# Designing an antibody Fv against S-adenosylmethionine tRNA ribosyltransferase

Target, bacterial S-adenosylmethionine tRNA ribosyltransferase: MAESIRRLATQRGAEKSICPSEVARELGGESWRGLMRPVRDTAMELARQGEIEVLRKGKPVEPGEVRGVIRLRIAAR

Starting Fv, numbered sequentially along each chain: VH: QVQLVQSGAEVKKPGASVKVSCKAFGYTSDSDFIHWVRQAPGQGLEWVGWIKPYTGRANYAQKFQGRVTMTRDTSISTAYMELSRLRSDDTAVYYCARANSGSPDKVIWGQGTMVTVSS VL: DIQMTQSPSSVSASVGDRVTIACRASESIINLLNWYQQRPGKAPQLLIYAASKLGSGVPSRFSGSGSGTDFTLTINSLQPEDFATYYCQQKYGATDTFGGGTKLEIK

All structures and outcomes here were predicted by computer, and none was measured in an experiment.

## The loops around the target's C-terminus

Trial 1 tested light-chain Lys91→Thr. The lysine lay against target Arg77, the last residue of the target sequence, and hydrogen-bonded to it through both backbone and side chain. The modelled interface was essentially unchanged, so the starting Fv remained the baseline, the best design so far. Threonine kept the packing and the backbone bond, suggesting that the lysine's side-chain bond was dispensable.

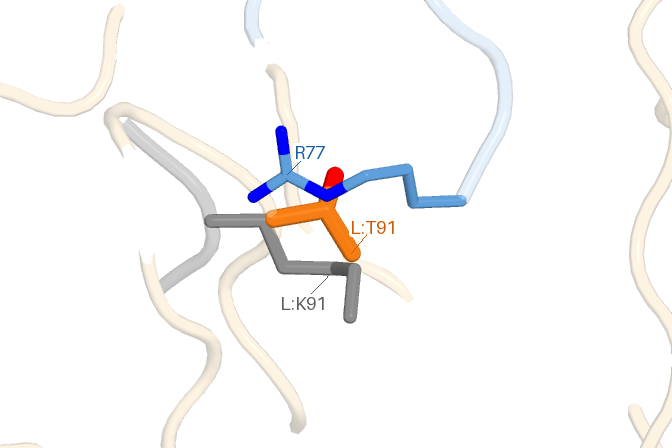
Light-chain Lys91→Thr beside target Arg77, with the old side chain in gray, the new one in orange and the target in blue. In every panel, a dashed line is a polar contact in that particular model; some don't hold up in repeat predictions, and the text doesn't count them.

Trial 2 combined heavy-chain Asn59→Ser with light-chain Gly93→Ser. The asparagine grazed target Gln49, while the glycine backbone hydrogen-bonded to target Glu51 and Arg77. The modelled interface deteriorated sharply, and the Fv could not be placed reliably. A side chain at the glycine position may have distorted a closely fitting loop, but neither mutation was tested alone.

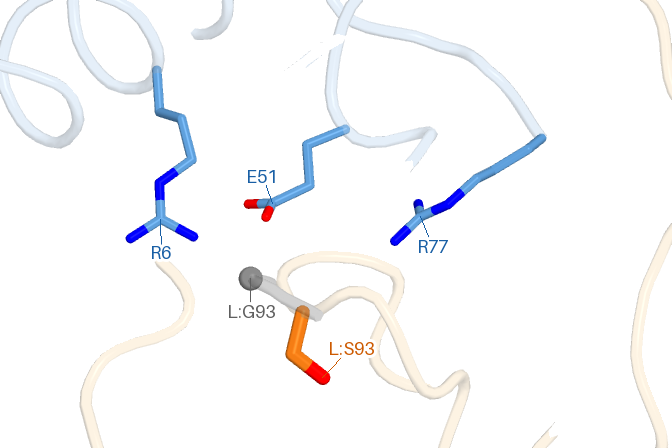
Light-chain Gly93→Ser with target Arg6, Glu51 and Arg77.

In trial 3, heavy-chain Trp50→Leu replaced a ring system resting on target Gln49 and Gly50. The modelled interface deteriorated, leaving no dependable picture of the new contacts. Glycine leaves the target backbone accessible, and a broad, flat indole probably covered that surface better than a branched leucine could.

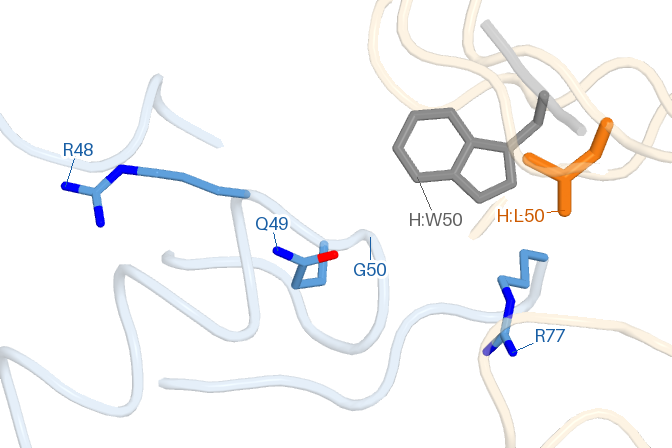
Heavy-chain Trp50→Leu with target Arg48, Gln49, Gly50 and Arg77.

Trial 4 made light-chain Ala94→Ser at a position only marginally in contact with target Gln49, Glu51 and Arg77. The modelled interface held steady, and the mutation was not kept. Serine brushed the same residues, its hydroxyl apparently finding no useful partner.

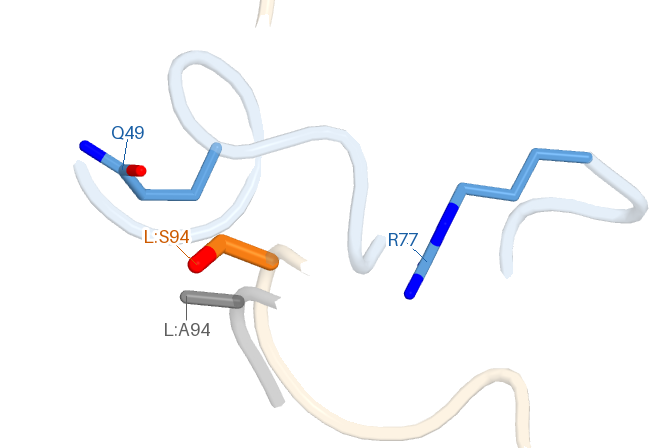
Light-chain Ala94→Ser near target Gln49 and Arg77.

Light-chain Leu32→Tyr, in trial 5, changed a side chain nestled against target Thr10 and Ile74. The modelled interface deteriorated. The variant's position was uncertain, but a rigid aromatic ring may have fitted poorly where this target helix and strand met.

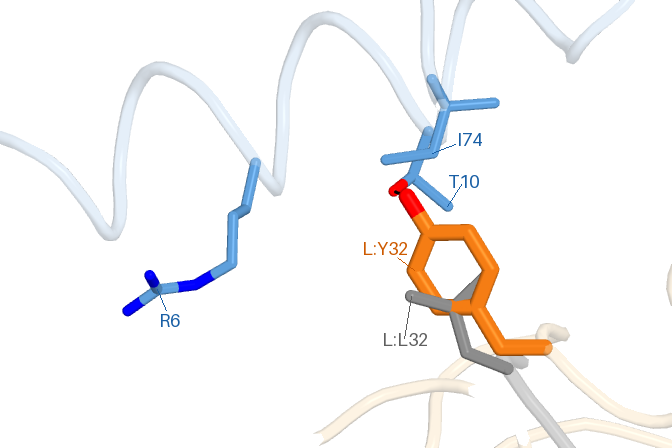
Light-chain Leu32→Tyr with target Arg6, Thr10 and Ile74.

Trial 6 paired heavy-chain Ala99→Thr with heavy-chain Ser101→Lys. The alanine touched target Arg77, and the serine hydrogen-bonded to the backbone of target Ala76. With both replaced, the modelled interface deteriorated and no clear binding arrangement emerged. Either larger side chain could have crowded the target's tail, and their effects could not be separated.

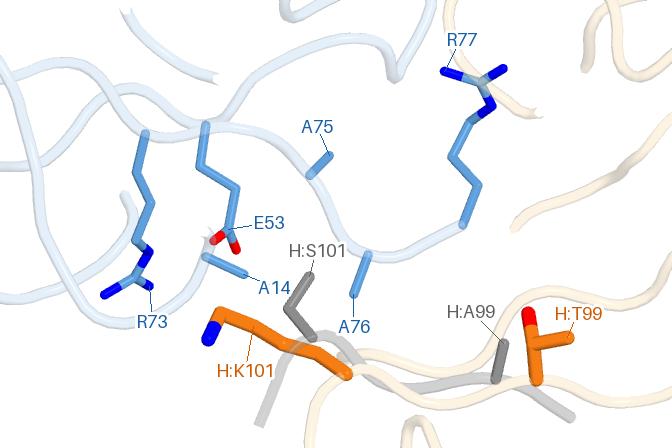
Heavy-chain Ala99→Thr and Ser101→Lys with target residues including Arg73, Ala76 and Arg77.

Trial 7 tested light-chain Leu32→Arg, again replacing the contact with target Thr10 and Ile74. The modelled interface stayed about level, and the baseline kept leucine. Arginine preserved both contacts and hydrogen-bonded to the backbone of target Ala75, but brought its positive charge near target Arg77. A salt bridge from heavy-chain Lys52 to target Glu62 also disappeared. A flexible chain seemed to fit where tyrosine had not, with gains and costs roughly cancelling.

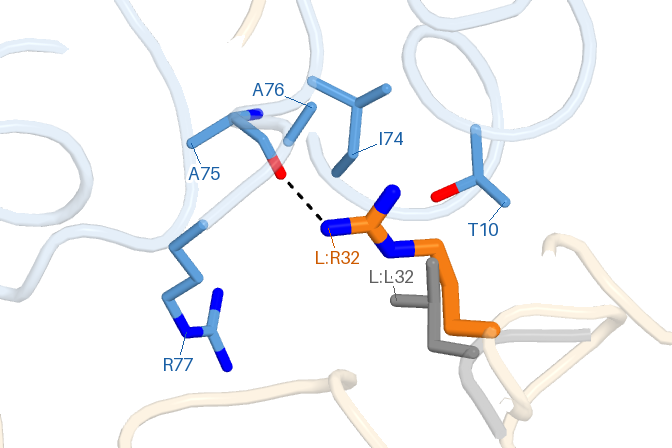
Light-chain Leu32→Arg with target Thr10, Ile74, Ala75 and Arg77.

In trial 8, heavy-chain Ala99→Gly removed the methyl group that touched target Arg77. The modelled interface deteriorated, and the complex was no longer predicted with confidence. Even this small group probably mattered, either by filling space beside the arginine or by restraining the base of CDR-H3, the third heavy-chain binding loop.

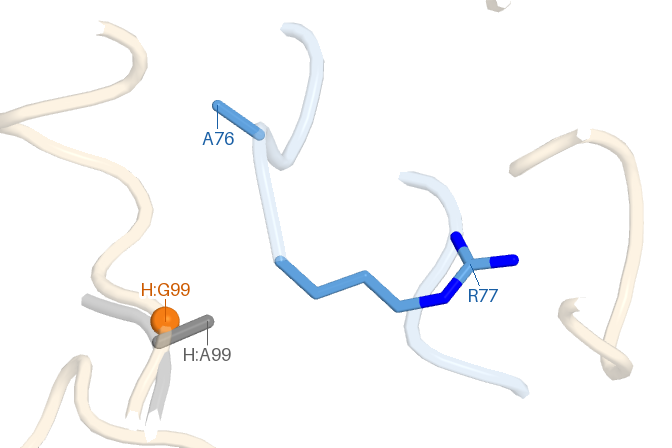
Heavy-chain Ala99→Gly beside target Ala76 and Arg77.

## The target's strands and flanking helices

Trial 9 introduced heavy-chain Ser31→Gly and Ser101→Gly. The first serine skimmed target Glu53 and Pro60, and the second bonded to the backbone of target Ala76. The modelled interface deteriorated, with no trustworthy structure to inspect. Lost hydroxyls and looser loops were both plausible causes, at either position.

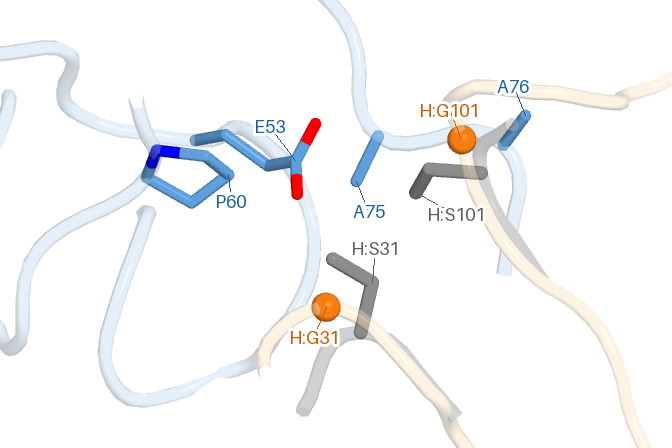
Heavy-chain Ser31→Gly and Ser101→Gly with target Glu53, Pro60, Ala75 and Ala76.

Light-chain Leu32→Phe and Tyr92→Gly came together in trial 10. The leucine contacted target Thr10 and Ile74, while the tyrosine lay along target Arg6 and hydrogen-bonded to target Glu3. The modelled interface deteriorated, and the Fv's placement became doubtful. The new ring may have fitted badly, as suspected in trial 5, or losing the tyrosine may have uncovered the target helix.

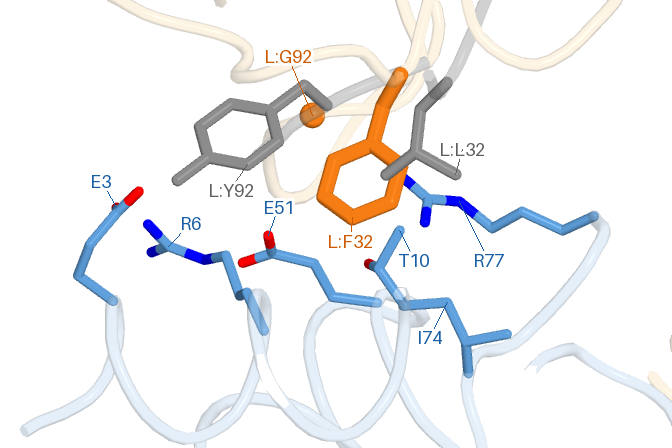
Light-chain Leu32→Phe and Tyr92→Gly with target residues including Glu3, Arg6, Thr10 and Ile74.

Trial 11 combined heavy-chain Gly102→Asp with light-chain Lys91→Thr. The glycine had no consistent target contact, whereas the lysine packed against and hydrogen-bonded to target Arg77. The modelled interface improved, and both mutations entered the baseline.

The aspartate formed a salt bridge with Arg73 on a target strand. Nearby, heavy-chain Ser101 settled against that arginine, heavy-chain Ser31 bonded to target Glu53, and heavy-chain Phe33 reached target Ala75. Meanwhile, heavy-chain Lys52, Thr55 and Arg57 lost their interactions with target Glu62. Because the threonine alone had been neutral, the new charge pair was the likely source of the gain.

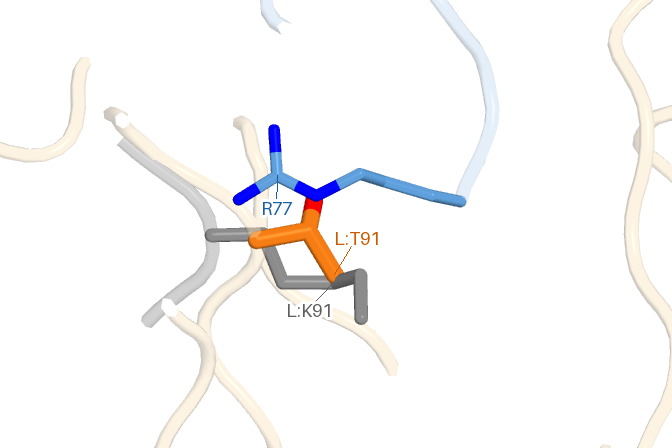
Light-chain Lys91→Thr beside target Arg77.

Trial 12 applied heavy-chain Trp50→Arg and light-chain Asn31→Ile to this baseline. The tryptophan covered target Gln49, Gly50 and Arg77, and the asparagine scarcely reached target Thr10. The modelled interface deteriorated greatly, yielding no reliable complex. Exchanging the indole for a positive charge near a target arginine was a plausible cause, although the isoleucine could also have contributed.

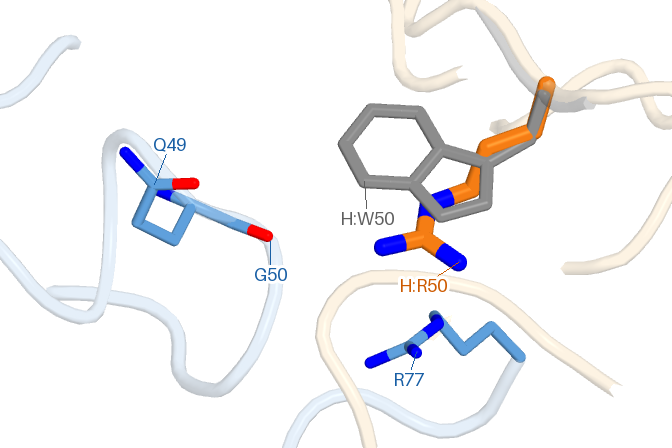
Heavy-chain Trp50→Arg, overlaid on the baseline pose, with target Gln49, Gly50 and Arg77.

In trial 13, heavy-chain Phe33→Val accompanied light-chain Leu32→Trp. The phenylalanine sat against target Gly50, Ala75 and Arg77, and the leucine against target Thr10 and Ile74. A large deterioration of the modelled interface followed, and the new contacts could not be established. Valine may have left a gap, tryptophan may have crowded its site, or both.

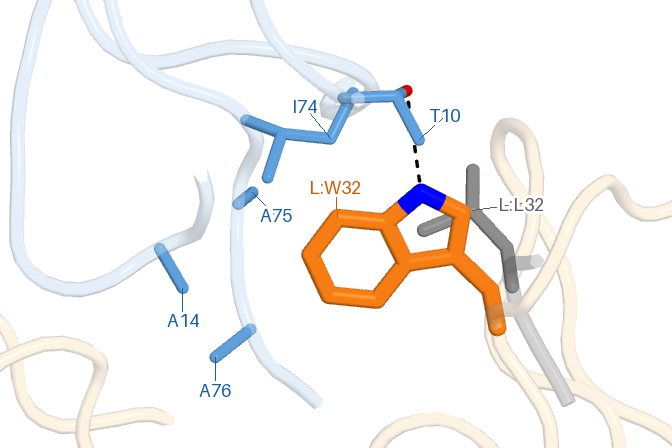
Light-chain Leu32→Trp with target residues including Thr10, Ala14 and Ile74.

Trial 14 joined heavy-chain Phe33→Gln to light-chain Asp96→Glu. Both original residues met target Arg77, the aspartate through a salt bridge and the phenylalanine through packing that extended to target Gly50 and Ala75. The modelled interface deteriorated severely, with no convincing orientation for the Fv. Glutamine lacked the aromatic face, and glutamate's extra length may have misplaced its charge, but the pairing hid their individual effects.

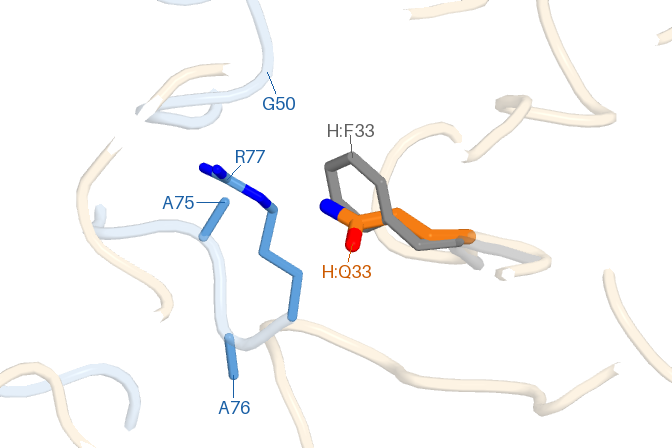
Heavy-chain Phe33→Gln, overlaid on the baseline pose, with target Gly50, Ala75, Ala76 and Arg77.

## The target's N-terminal helix and Glu53 patch

Trial 15 tested light-chain Tyr92→Phe. In the baseline, the tyrosine still rested on target Arg6 but no longer bonded to target Glu3. The modelled interface improved, and the mutation was carried forward. Phenylalanine kept the same packing, so the contacts did not explain the gain; shedding an unpartnered hydroxyl was one possibility.

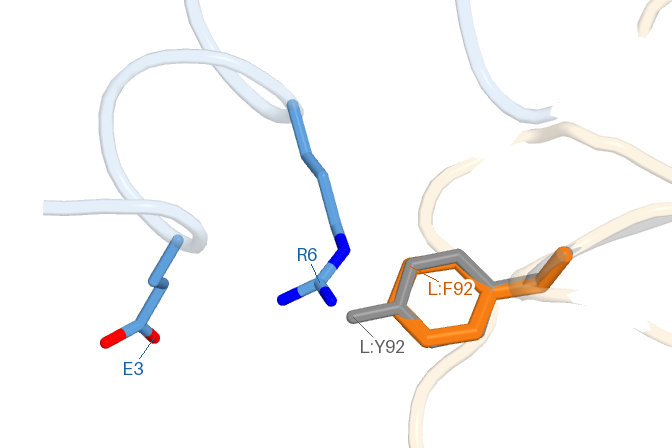
Light-chain Tyr92→Phe with target Glu3 and Arg6.

Heavy-chain Ser31→Asp, in trial 16, replaced a hydroxyl that now hydrogen-bonded to both target Glu53 and Arg73. The modelled interface deteriorated sharply, and serine stayed in the baseline. Aspartate formed a salt bridge with target Arg73 and touched target Pro60, but also pressed against the negatively charged target Glu53. Contacts vanished between heavy-chain Tyr54 and target Val61, heavy-chain Ser101 and target Arg73, and light-chain Thr95 and target Arg77. Repulsion probably outweighed the new bridge, whereas a neutral hydroxyl could serve neighbours of either charge.

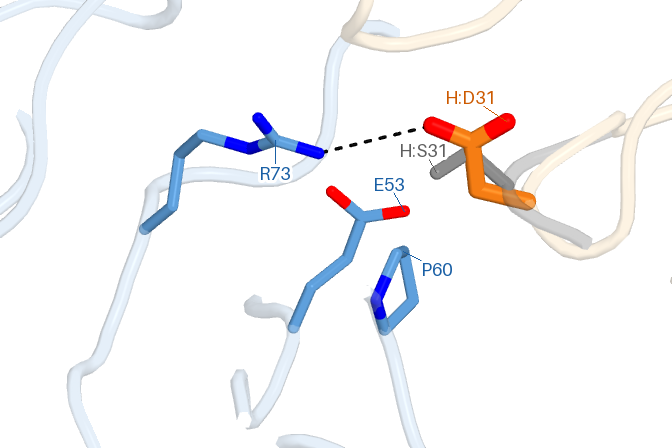
Heavy-chain Ser31→Asp with target Glu53, Pro60 and Arg73.

Trial 17 made light-chain Asn31→Thr at a position that only grazed target Thr10. The modelled interface improved, and this variant became the baseline. Threonine's contact was just as marginal, leaving the gain unexplained.

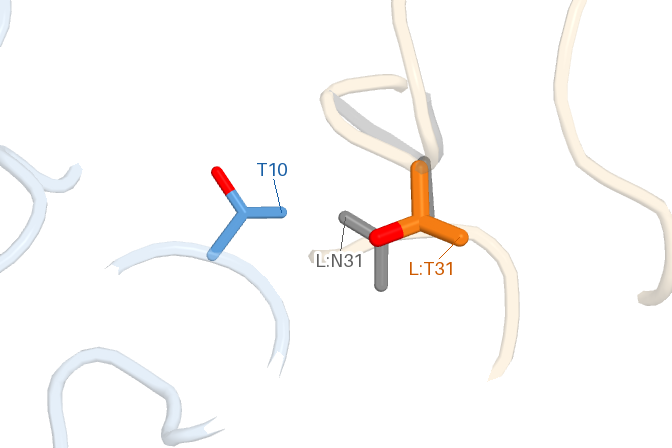
Light-chain Asn31→Thr beside target Thr10.

## The interface as a whole

The best design carried heavy-chain Gly102→Asp and light-chain Asn31→Thr, Lys91→Thr and Tyr92→Phe. Its modelled interface was greatly improved over the start and was predicted with confidence.

Its sequence: VH: QVQLVQSGAEVKKPGASVKVSCKAFGYTSDSDFIHWVRQAPGQGLEWVGWIKPYTGRANYAQKFQGRVTMTRDTSISTAYMELSRLRSDDTAVYYCARANSDSPDKVIWGQGTMVTVSS VL: DIQMTQSPSSVSASVGDRVTIACRASESIITLLNWYQQRPGKAPQLLIYAASKLGSGVPSRFSGSGSGTDFTLTINSLQPEDFATYYCQQTFGATDTFGGGTKLEIK

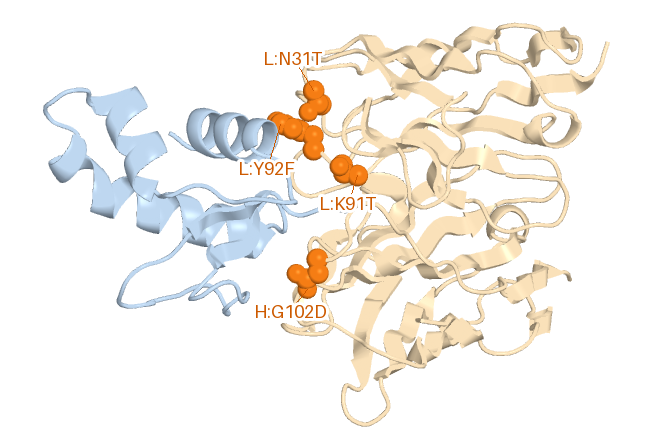
The whole final complex, with the target in pale blue, the binder in pale orange and side chains that differ from the start as orange spheres.

The predictions favored a binder that enclosed target Arg77 and covered target Gly50, using aromatic heavy-chain Phe33 and Trp50, small heavy-chain Ala99, acidic light-chain Asp96, and backbone bonds from light-chain Thr91, Gly93 and Thr95. Single mutations supported the need for the tryptophan and alanine, while evidence for the phenylalanine, aspartate and glycine came only from pairs.

At the target's strands, they favored an acid at heavy-chain position 102 opposite target Arg73, with small, neutral hydroxyls at heavy-chain positions 31 and 101. Along the N-terminal helix, they favored light-chain Phe92 on target Arg6, threonine at light-chain position 31, and a nonaromatic side chain such as leucine at light-chain position 32.

The changes to avoid, on these predictions, were removing the central aromatic rings, resizing the small residues beside the target's tail, putting a ring against target Thr10 and Ile74, and placing a negative charge next to target Glu53.